Scientist: The target is a STAS domain-containing protein from Rhizobium, possibly just one domain of it, and the binder is an antibody Fv.

Target: MATEDIIELGTAEEDQRLRDIASLARLVSYARQNARELNAEFSVYCLDLALGALLQDLAESGINLPVEGTIEDASAGLVH

Starting antibody: VH: QVQLQQSGPRLVRPSQTLSLTCAISGDSVTNSSSAWSWIRQSPSRGLEWLGRTLYVGRWVDDYAVSVKSRITVNPDTSRNQFTLQLNSVTPEDTALYYCARGKKGETYLLGYFDYWGQGTLVTVSS VL: QSALTQPASVSGSPGQSITISCTGTSSGGGALYDVSWYQQHPDKAPKVLLYEVSKRPSGVSSRFSGSKSGNTASLTISGLQAEDQADYHCSSFRFPPEWVFGGGTKLTVL

The two are predicted to dock like this:
Amino acid sequence: MATEDIIELGTAEEDQRLRDIASLARLVSYARQNARELNAEFSVYCLDLALGALLQDLAESGINLPVEGTIEDASAGLVH
Amino acid sequence: QVQLQQSGPRLVRPSQTLSLTCAISGDSVTNSSSAWSWIRQSPSRGLEWLGRTLYVGRWVDDYAVSVKSRITVNPDTSRNQFTLQLNSVTPEDTALYYCARGKKGETYLLGYFDYWGQGTLVTVSS
Amino acid sequence: QSALTQPASVSGSPGQSITISCTGTSSGGGALYDVSWYQQHPDKAPKVLLYEVSKRPSGVSSRFSGSKSGNTASLTISGLQAEDQADYHCSSFRFPPEWVFGGGTKLTVL
């Protein structure tokens, strides 16, 4: 495993991390919508903060994830 | 119709505590769809959000990092108002202080400030 | 502490369109999301024009529109009118939870 393989693994690991963060943001958005429907106000507040933090991490890496509170948006990121 | 009416002293000496009050009409300080913020404006720094309090089944406070060690925002449910306390003021705290209502957006958590008080110019000077 | 960057001033003639930019900086969360725009006339409190980049609250003229591309948001005022002469501020949310504002843009209507 040469230096390029290590660099590729590091790049591949960062790409996978960013994809995992994006998938997590979609899951949090889905949970947030469910919490809203349950009138779980404090849970909504916590999920809003978590979502915002994940979105900020992605935006700092050049990724602008559309986050609409729809179940289909959250599901699309999780389905193969 | 929502209105925010500010009150408090306009002159505060260095090292003292700045205290301002914002009286709410047309909404409730416990309305979980609203958050209650203090924002100040100065020529050198422009608009600065300082902090908020909101009720979401329990009281939650959020404070700007720059003032976190010195600020308290308190609700007063019996008078339907909220207050700013900023400790240990210096001349750098001289600014026009606003209270503002935060309204949730449709997609994002925290939204925007749709109603503002009239502003209170506070001077910190010996 | 980093702030959102806006031009200090812009100008236009009645009937024209103008655009005011708002660019996040790279330090400490320079990316923009949940952008709002406020109009402030002299000696008045700010008034919200747009939230969530491009959404208008009830009662705000459709002459005000917003967009975002990468780390730059834009406020566009079409059909410029004399009463549009004011200061304009952008804001964004960042974590830990706090709002940050741009330095403001003075719009002059000639």
């Amino acid at each position: 495993m040469a230096t390029e393989d290590i660099i590729e693994l590091g790049t591949a690991e960062e790409d996978q991390r960013l994809r995992d963060i994006a998938s997590l943001a979609r899951l949090v958005s889905y949970a947030r919508q469910n919490a809203r429907e349950l009138n779980a106000e404090f849970s909504v507040y916590c999920l809003d903060l978590a979502l915002g933090a994940l979105l900020q991490d992605l935006a700092e890496s050049g990724i602008n994830l559309p986050v609409e509170g729809t179940i289909e948006d959250a599901s699309a990121g999780l389905v193969h | 119709q929502v209105q925010l009416q500010q009150s408090g002293p306009r002159l505060v000496r260095p090292s003292q505590t700045l205290s301002l009050t914002c009286a709410i009409s047309g909404d409730s300080v416990t309305n979980s769809s609203s958050a209650w913020s203090w924002i100040r404006q100065s020529p050198s720094r422009g608009l600065e959000w300082l902090g908020r309090t909101l009720y979401v089944g329990r009281w939650v406070d959020d404070y700007a990092v720059s003032v976190k060690s010195r600020i308290t925002v308190n609700p007063d449910t019996s008078r339907n108002q909220f207050t700013l306390q900023l400790n240990s003021v210096t001349p750098e705290d001289t600014a026009l202080y606003y209270c503002a209502r935060g309204k949730k957006g449709e997609t994002y958590l925290l939204g925007y400030f749709d109603y503002w008080g009239q502003g209170t110019l506070v001077t910190v000077s010996s | 502490q980093s702030a959102l960057t806006q031009p200090a001033s812009v100008s236009g003639s009645p009937g024209q369109s103008i655009t005011i930019s708002c660019t996040g900086t790279s330090s400490g969360g320079g990316a923009l999301y949940d952008v709002s725009w406020y109009q402030q006339h002299p000696d008045k409190a700010p008034k919200v024009l747009l939230y969530e980049v491009s959404k208008r609250p009830s009662g705000v003229s459709s002459r005000f529109s917003g967009s975002k591309s990468g780390n730059t948001a834009s406020l566009t005022i079409s059909g410029l009118q004399a009463e549009d002469q004011a200061d304009y501020h952008c804001s964004s949310f960042r974590f830990p939870p706090e709002w940050v504002f741009g330095g403001g843009t003075k719009l002059t209507v000639l």

What is the site like?

Colleague: It is a mostly helical surface with an adjoining loop, mixing charged and hydrophobic side chains. All structures and binding changes here are computed and scored by a predictive model, with nothing measured at the bench.

Antibody residues carry H: for the heavy chain or L: for the light chain, while target residues have no prefix. Numbering runs sequentially along each chain and follows no antibody scheme. Each mutant is compared with its parent, the best design so far. The first parent is the starting antibody, which the model cannot place on the target with confidence.

Scientist: What happens with H:V56Y and L:G29R?

Colleague: The score is essentially unchanged, so the parent stays. In heavy CDR2, the new H:Y56 rests against E41 and Y45, while L:R29 in light CDR1 only grazes E60. An aromatic ring beside a tyrosine and an arginine near a glutamate both look reasonable, but here they bring no predicted advantage.

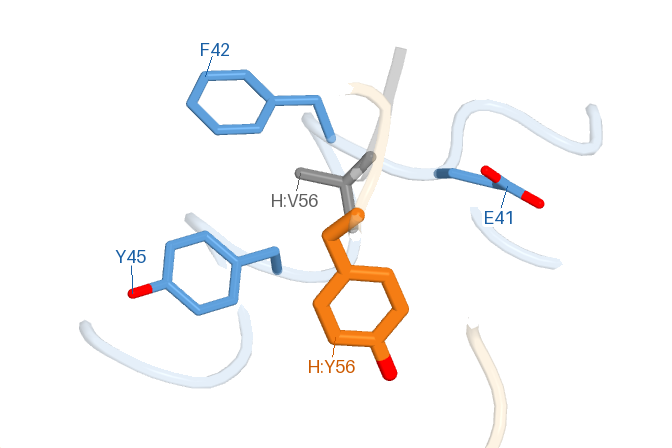
H:V56Y is shown with the old side chain in gray, the new one in orange, and target residues E41, F42 and Y45 in blue. The close-ups each come from a single predicted structure, whose polar contacts are dashed; the text counts only contacts that most of the models share.

Scientist: And H:V56W together with H:L109F?

Colleague: That pair is expected neither to help nor to hurt. It replaces aliphatic side chains with larger aromatic ones in heavy CDR2 and CDR3. The placement remains as uncertain as the parent's, so there are no dependable contacts to interpret.

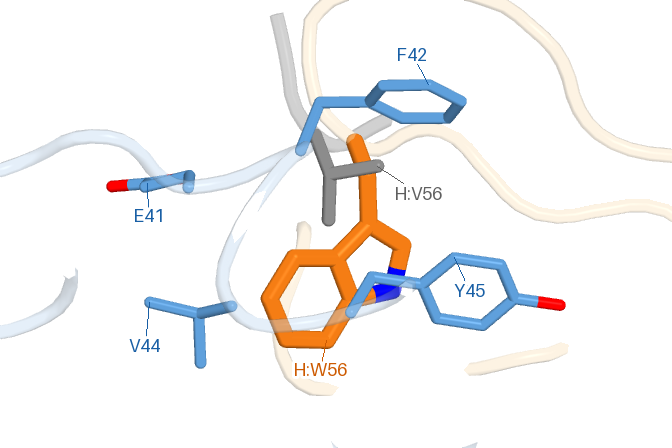
H:V56W is shown with target residues E41, F42, V44 and Y45.

Scientist: How does H:R58W with H:E106R fare?

Colleague: It is inferior by the score. Heavy CDR2 trades a positive charge for a bulky ring, and heavy CDR3 has a negative charge reversed. Neither parent nor mutant docks convincingly, so contacts cannot explain the drop.

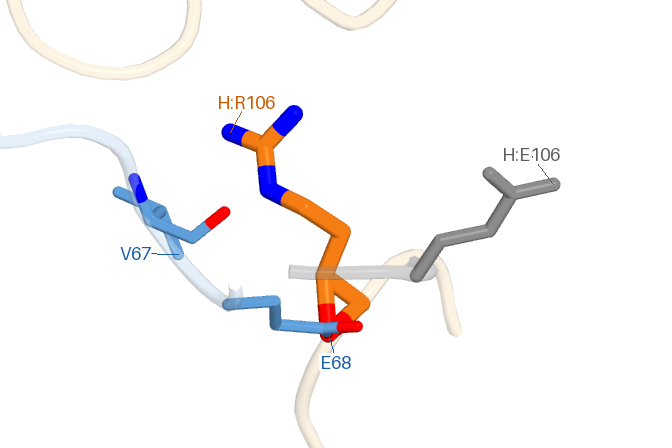
H:E106R appears with target residues V67 and E68.

Scientist: What about L:F95K and L:W99L in light CDR3?

Colleague: This mutant scores level with the parent. Two aromatic residues give way to a flexible, charged lysine and a smaller leucine. The antibody still has no settled position, so this says little about what either ring would do in a formed interface.

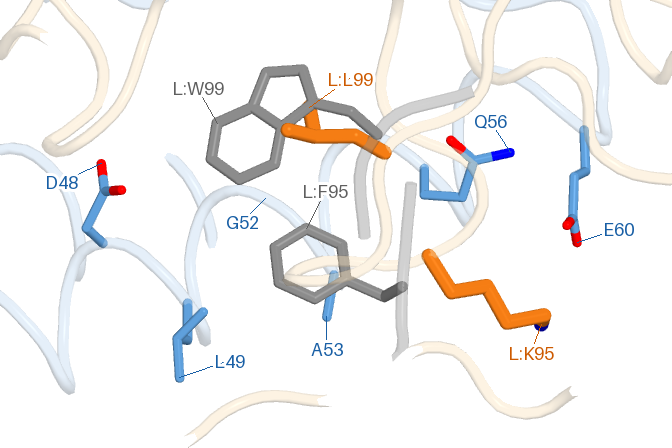
L:F95K and L:W99L are drawn with target residues D48, L49, G52, A53, Q56 and E60.

Scientist: Suppose H:Y108N is paired with L:F95S.

Colleague: No real difference is predicted, and neither change is kept. The mutant does have contacts to describe: L:S95 sits against A53 and makes a hydrogen bond involving backbone with Q56. In heavy CDR3, H:N108 merely brushes R32, R36, D48 and E68. A small side chain apparently fits beside A53, although this combination gains nothing overall.

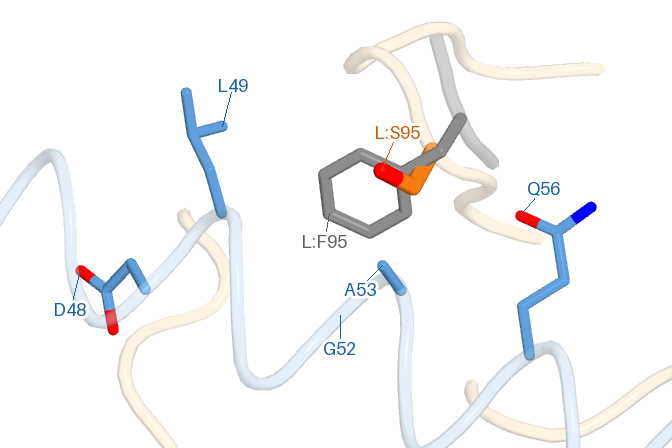
L:F95S is shown with target residues D48, L49, G52, A53 and Q56.

Scientist: What do H:R52N and L:F95D do?

Colleague: They are expected to hurt. Removing an arginine and adding an aspartate makes the antibody more negative, which might be unwelcome at a site with several acidic residues. That is only an inference, since there is no trustworthy bound arrangement before or after.

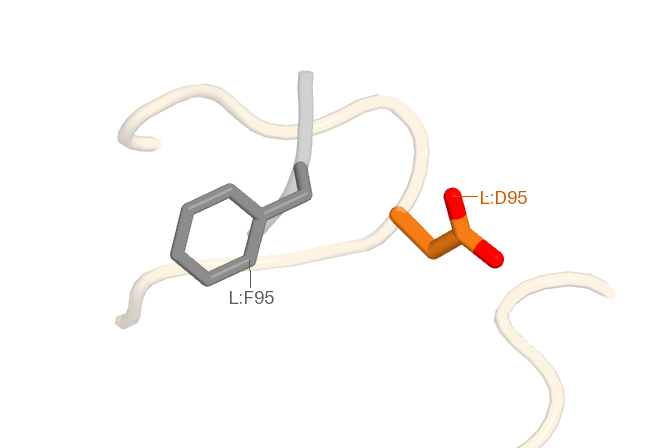
L:F95D is shown with the old binder laid onto the new pose and no target residue close enough to draw.

Scientist: And H:E106D with L:R94Q?

Colleague: By the score it is a tie. The heavy CDR3 acid becomes one carbon shorter, and a light CDR3 arginine becomes a neutral amide. The model remains unsure where the antibody sits.

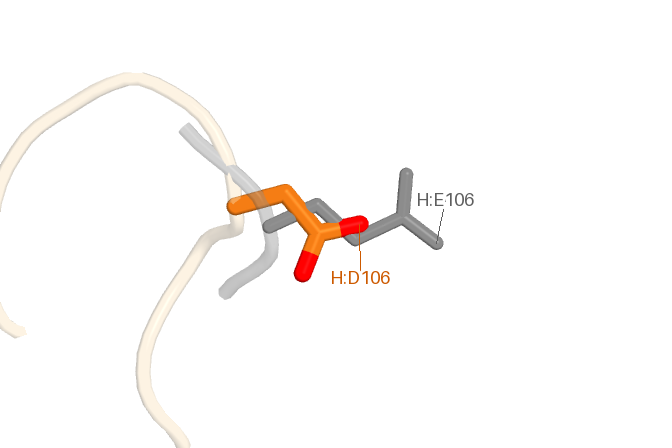
H:E106D is shown with no target residue near enough to draw.

Scientist: How about H:G57R and H:V60W, both in heavy CDR2?

Colleague: The score marks this mutant as inferior. Both changes add considerable bulk, and losing glycine restricts the shapes the backbone can take. Either could disturb the loop, but with no reliable placement the cause stays open.

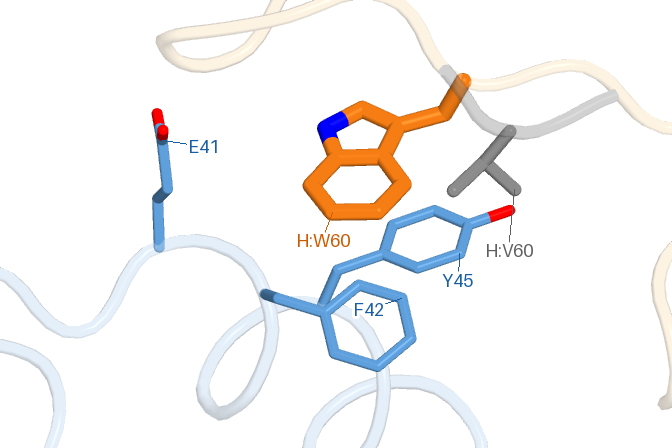
H:V60W appears with target residues E41, F42 and Y45.

Scientist: What comes of H:R58M plus H:L109Y?

Colleague: The expected effect is neutral. H:M58 lies against F42, a sensible partner for a flexible hydrophobic side chain, and H:Y109 lies against D48. The parent has no dependable contacts for comparison, and these new ones are not enough to displace it.

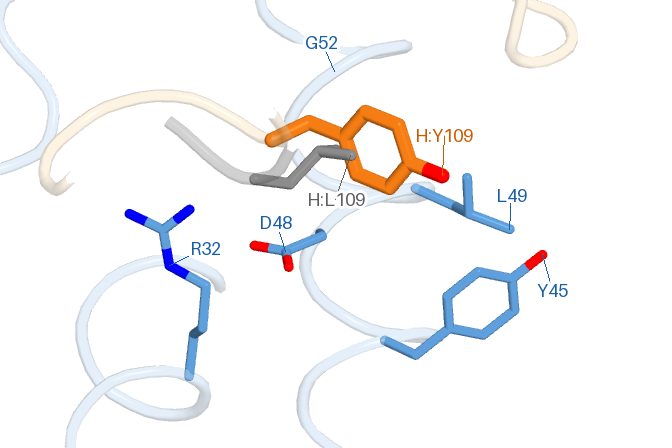
H:L109Y is drawn with target residues R32, Y45, D48, L49 and G52.

Scientist: And H:S32N in heavy CDR1, combined with H:R58W?

Colleague: Together they are expected to hurt, and the docking stays unresolved. Both mutants carrying H:R58W fall behind, whereas the one with methionine holds level. That casts suspicion on tryptophan's bulk more than on the lost charge, although each has a second change that could be responsible.

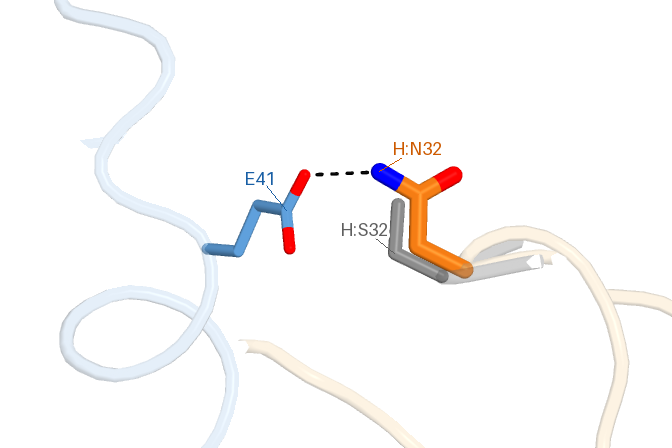
H:S32N is shown with target residue E41.

Scientist: What happens with L:Y33L and L:F95T?

Colleague: This mutant is far superior by the score and becomes the parent, with both changes carried forward. Where the starting antibody has no clear position, L:L33 in light CDR1 now nestles against L55 and Q56, and L:T95 meets A53.

Both changes replace an aromatic ring with something smaller. Leucine offers a hydrophobic match for L55, and compact threonine suits an approach to the short side chain of A53. Plausibly the light chain can now lie closer to this helix, but the credit belongs to the pair.

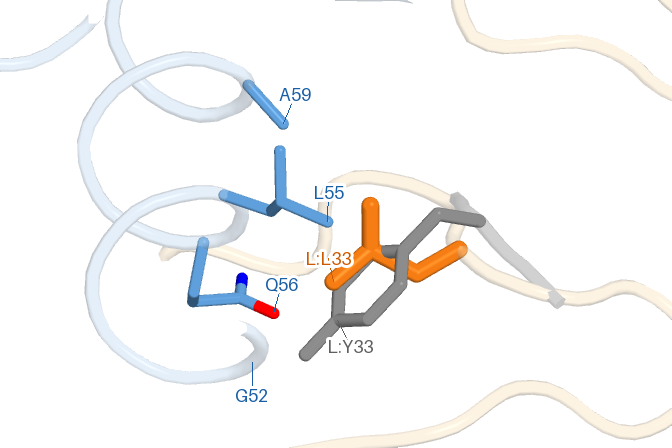
L:Y33L appears with target residues G52, L55, Q56 and A59.

Scientist: From that parent, what do L:D34Y and L:T95F give?

Colleague: They leave the score about where it is, so neither is adopted. L:D34 has no consistent partner, whereas L:Y34 reaches V67. The restored L:F95 keeps the A53 contact, adds L49 and makes a backbone hydrogen bond with Q56.

The antibody also shifts. H:L54 and H:Y108 come against Y45 and H:T107 against D48, while the backbone hydrogen bond between H:T107 and R32 and the contact of L:F93 with G52 disappear. Gains and losses may cancel. Phenylalanine at L:95 is evidently tolerable in this setting.

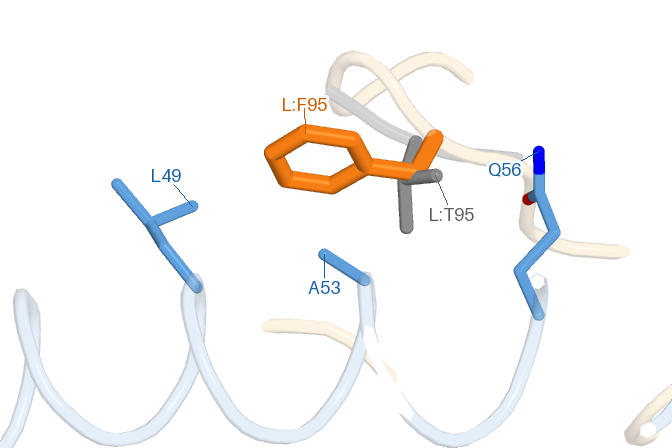
L:T95F is shown with target residues L49, A53 and Q56, with the old binder laid onto the new pose.

Scientist: What if L:D34Y comes with H:L110S?

Colleague: That is expected to help greatly, and both changes pass into the new parent. L:Y34 now leans on L55, which L:L33 also touches, so an aspartate with no steady contact gives way to a ring covering hydrophobic surface. H:110 has no lasting contact as either leucine or serine.

The pose moves, and heavy CDR3 engages differently. The backbone hydrogen bond with R32 passes from H:T107 to H:E106, H:T107 settles against D48, and H:Y108 reaches V44. L:F93 leaves G52. Serine might act indirectly by letting the loop rearrange. Still, the previous mutant with L:Y34 also differs at L:95, so neither change is isolated.

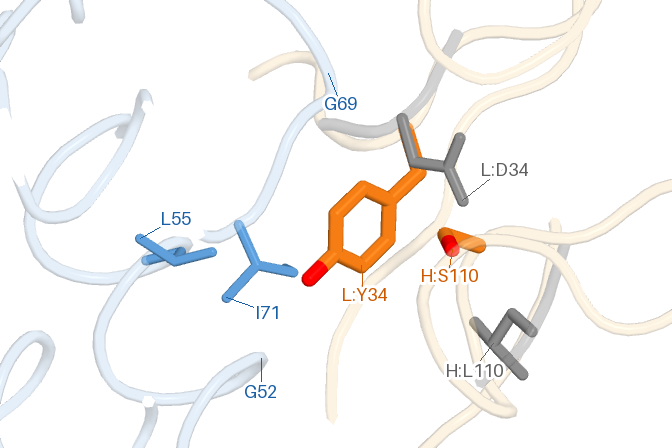
L:D34Y and H:L110S are drawn with target residues G52, L55, G69 and I71, with the old binder laid onto the new pose.

Scientist: How do H:V56K and L:T95V compare with that?

Colleague: The mutant is far inferior by the score, and the parent stands. H:V56 fits against E41, F42 and Y45 and forms a backbone-to-backbone hydrogen bond with F42. Lysine still touches E41 and F42 but loses Y45 and that bond, despite its complementary charge to E41. L:V95 keeps threonine's contacts with A53 and Q56 and adds L49 and G52.

As the antibody moves, the backbone hydrogen bonds from H:G57 to E41 and H:E106 to R32 break, and H:Y108 trades packing with V44 for D48. H:R52 gains a hydrogen bond to Y45 and H:L109 meets G52, without making up the loss. The disrupted fit of heavy CDR2 is a likely cause, though valine at L:95 is not cleared.

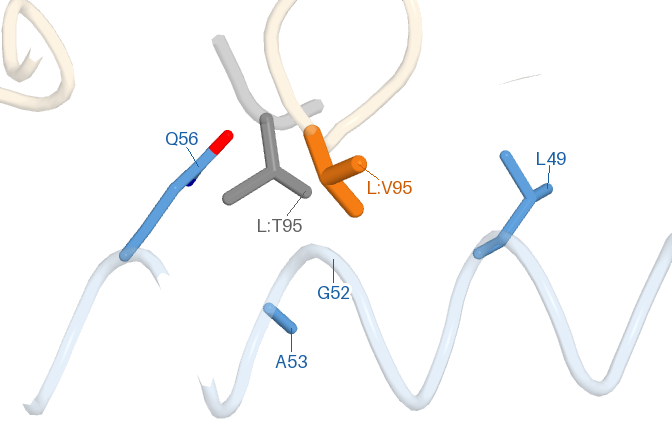
L:T95V is shown with target residues L49, G52, A53 and Q56.

Scientist: What about L:G29L and L:L33S in light CDR1?

Colleague: These are expected to hurt badly. In the parent, L:G29 makes a backbone hydrogen bond with E60, and L:L33 covers L55 and Q56. Neither replacement holds a steady contact, and L:A31 also leaves E60 as the pose shifts. Serine is probably too short and polar to stand in for leucine, while the glycine may permit a loop shape that brings the backbone to E60.

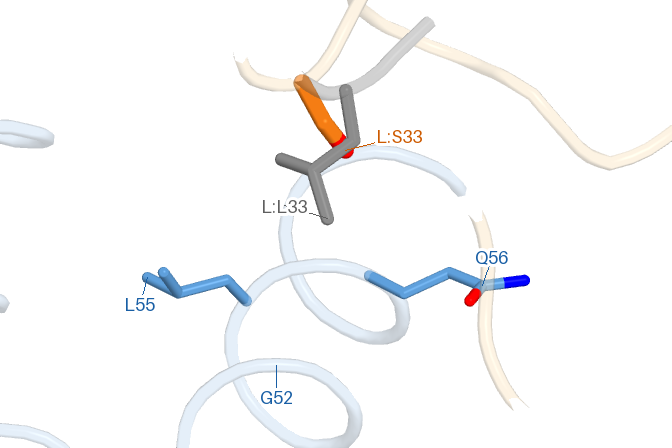
L:L33S appears with target residues G52, L55 and Q56.

Scientist: And H:G57S with H:Y108L?

Colleague: By the score, that is inferior to the parent. H:S57 retains the backbone hydrogen bond with E41 and adds another bond to it. H:L108 keeps the Y45 contact and the backbone bond with D48, but presses against D48 in place of V44. Meanwhile H:V56 loses its backbone pairing with F42. The extra bond to E41 seemingly cannot offset that loss, the shorter reach of leucine, or both.

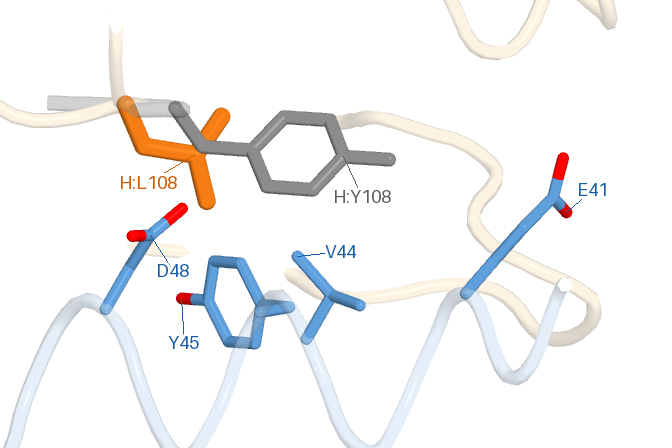
H:Y108L is drawn with target residues E41, V44, Y45 and D48.

Scientist: What is predicted for H:R52W with L:L33Y?

Colleague: The pair is expected to hurt a great deal. H:R52 only skims Y45, and tryptophan finds no regular partner. The restored L:Y33 keeps L55 but leaves Q56 for A59 and L65, hydrogen bonding to the backbone of L65. The antibody shifts, with H:Y108 moving its packing from V44 to D48. The longer tyrosine may favor a poorer placement, which would fit its presence in the starting antibody, but the bulky tryptophan could also be responsible.

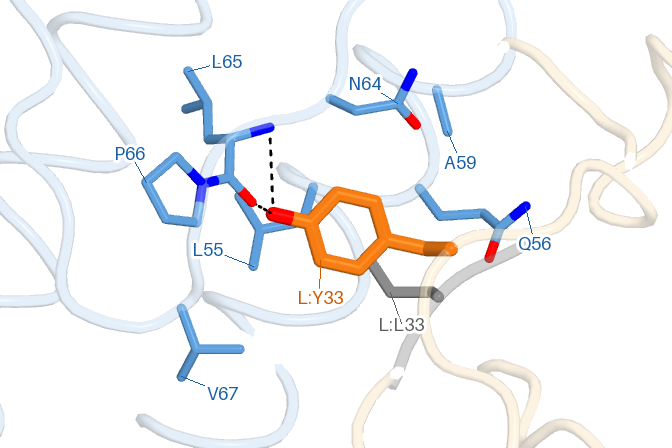
L:L33Y is shown with target residues including L55, Q56, A59 and L65.

Scientist: How does H:V56I with L:E52D turn out?

Colleague: It is inferior by the score, although both changes are conservative. H:I56 still touches F42 and Y45 but loses E41 and the backbone pairing with F42. In light CDR2, the shortened acid swaps a faint contact with E68 for one with T70. The pose shifts, costing the bond between H:G57 and E41 and the contact of L:Y34 with L55. Even one extra carbon at H:56 may be enough to unseat the loop.

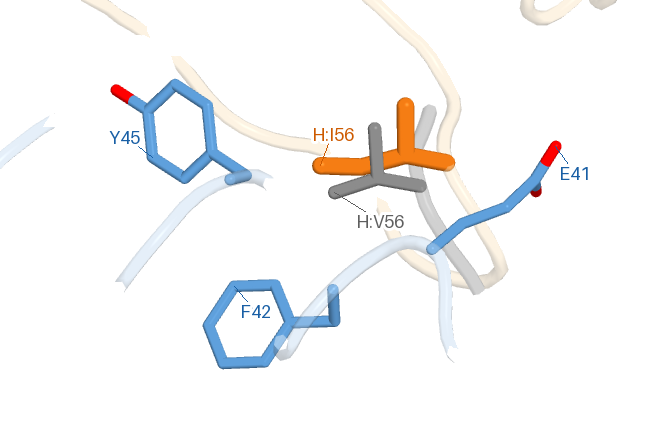
H:V56I appears with target residues E41, F42 and Y45.

Scientist: Which design is best overall?

Colleague: It is the one carrying L:Y33L, L:F95T, L:D34Y and H:L110S. It is far superior to the start by the score, and its modelled interface is moderately confident.

Its sequence is: VH: QVQLQQSGPRLVRPSQTLSLTCAISGDSVTNSSSAWSWIRQSPSRGLEWLGRTLYVGRWVDDYAVSVKSRITVNPDTSRNQFTLQLNSVTPEDTALYYCARGKKGETYLSGYFDYWGQGTLVTVSS VL: QSALTQPASVSGSPGQSITISCTGTSSGGGALLYVSWYQQHPDKAPKVLLYEVSKRPSGVSSRFSGSKSGNTASLTISGLQAEDQADYHCSSFRTPPEWVFGGGTKLTVL

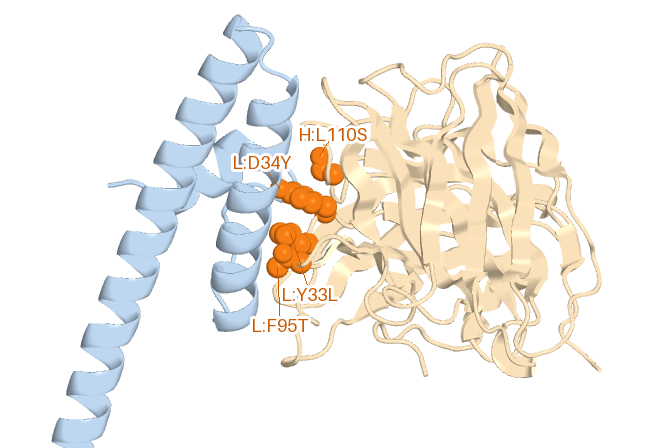
The whole complex shows the target in pale blue and the binder in pale orange, with side chains that differ from the start as orange spheres.

Scientist: So what does this target want from a binder?

Colleague: The predictions favor closely fitted hydrophobic contacts along its helical surface, supported by backbone hydrogen bonds. On the light chain, that means leucine at L:33 against L55 and Q56, tyrosine at L:34 against L55, and glycine at L:29 near E60. Threonine at L:95 suits A53, although other side chains can fit there.

Heavy CDR2 covers F42 and Y45 using H:L54, H:V56, H:R58 and H:V60. Compact valine at H:56 and glycine at H:57 appear to preserve the backbone bonds with F42 and E41, while H:S32 hydrogen bonds to E41 and framework residue H:D62 to Y45. In heavy CDR3, H:E106 through H:L109 span R32, D48 and L49, with the aromatic H:Y108 reaching V44 and Y45. The favored design has a small serine at H:110, off the interface.

The predictions disfavor combinations that enlarge H:56 in the settled interface, replace the glycines at H:57 or L:29, put serine or tyrosine at L:33, replace H:R52, or put tryptophan at H:58. Since all changes come in pairs, these single-position preferences are inferences. Across the series, a new side-chain contact seems worth little when it comes at the cost of the backbone fit around E41 and F42.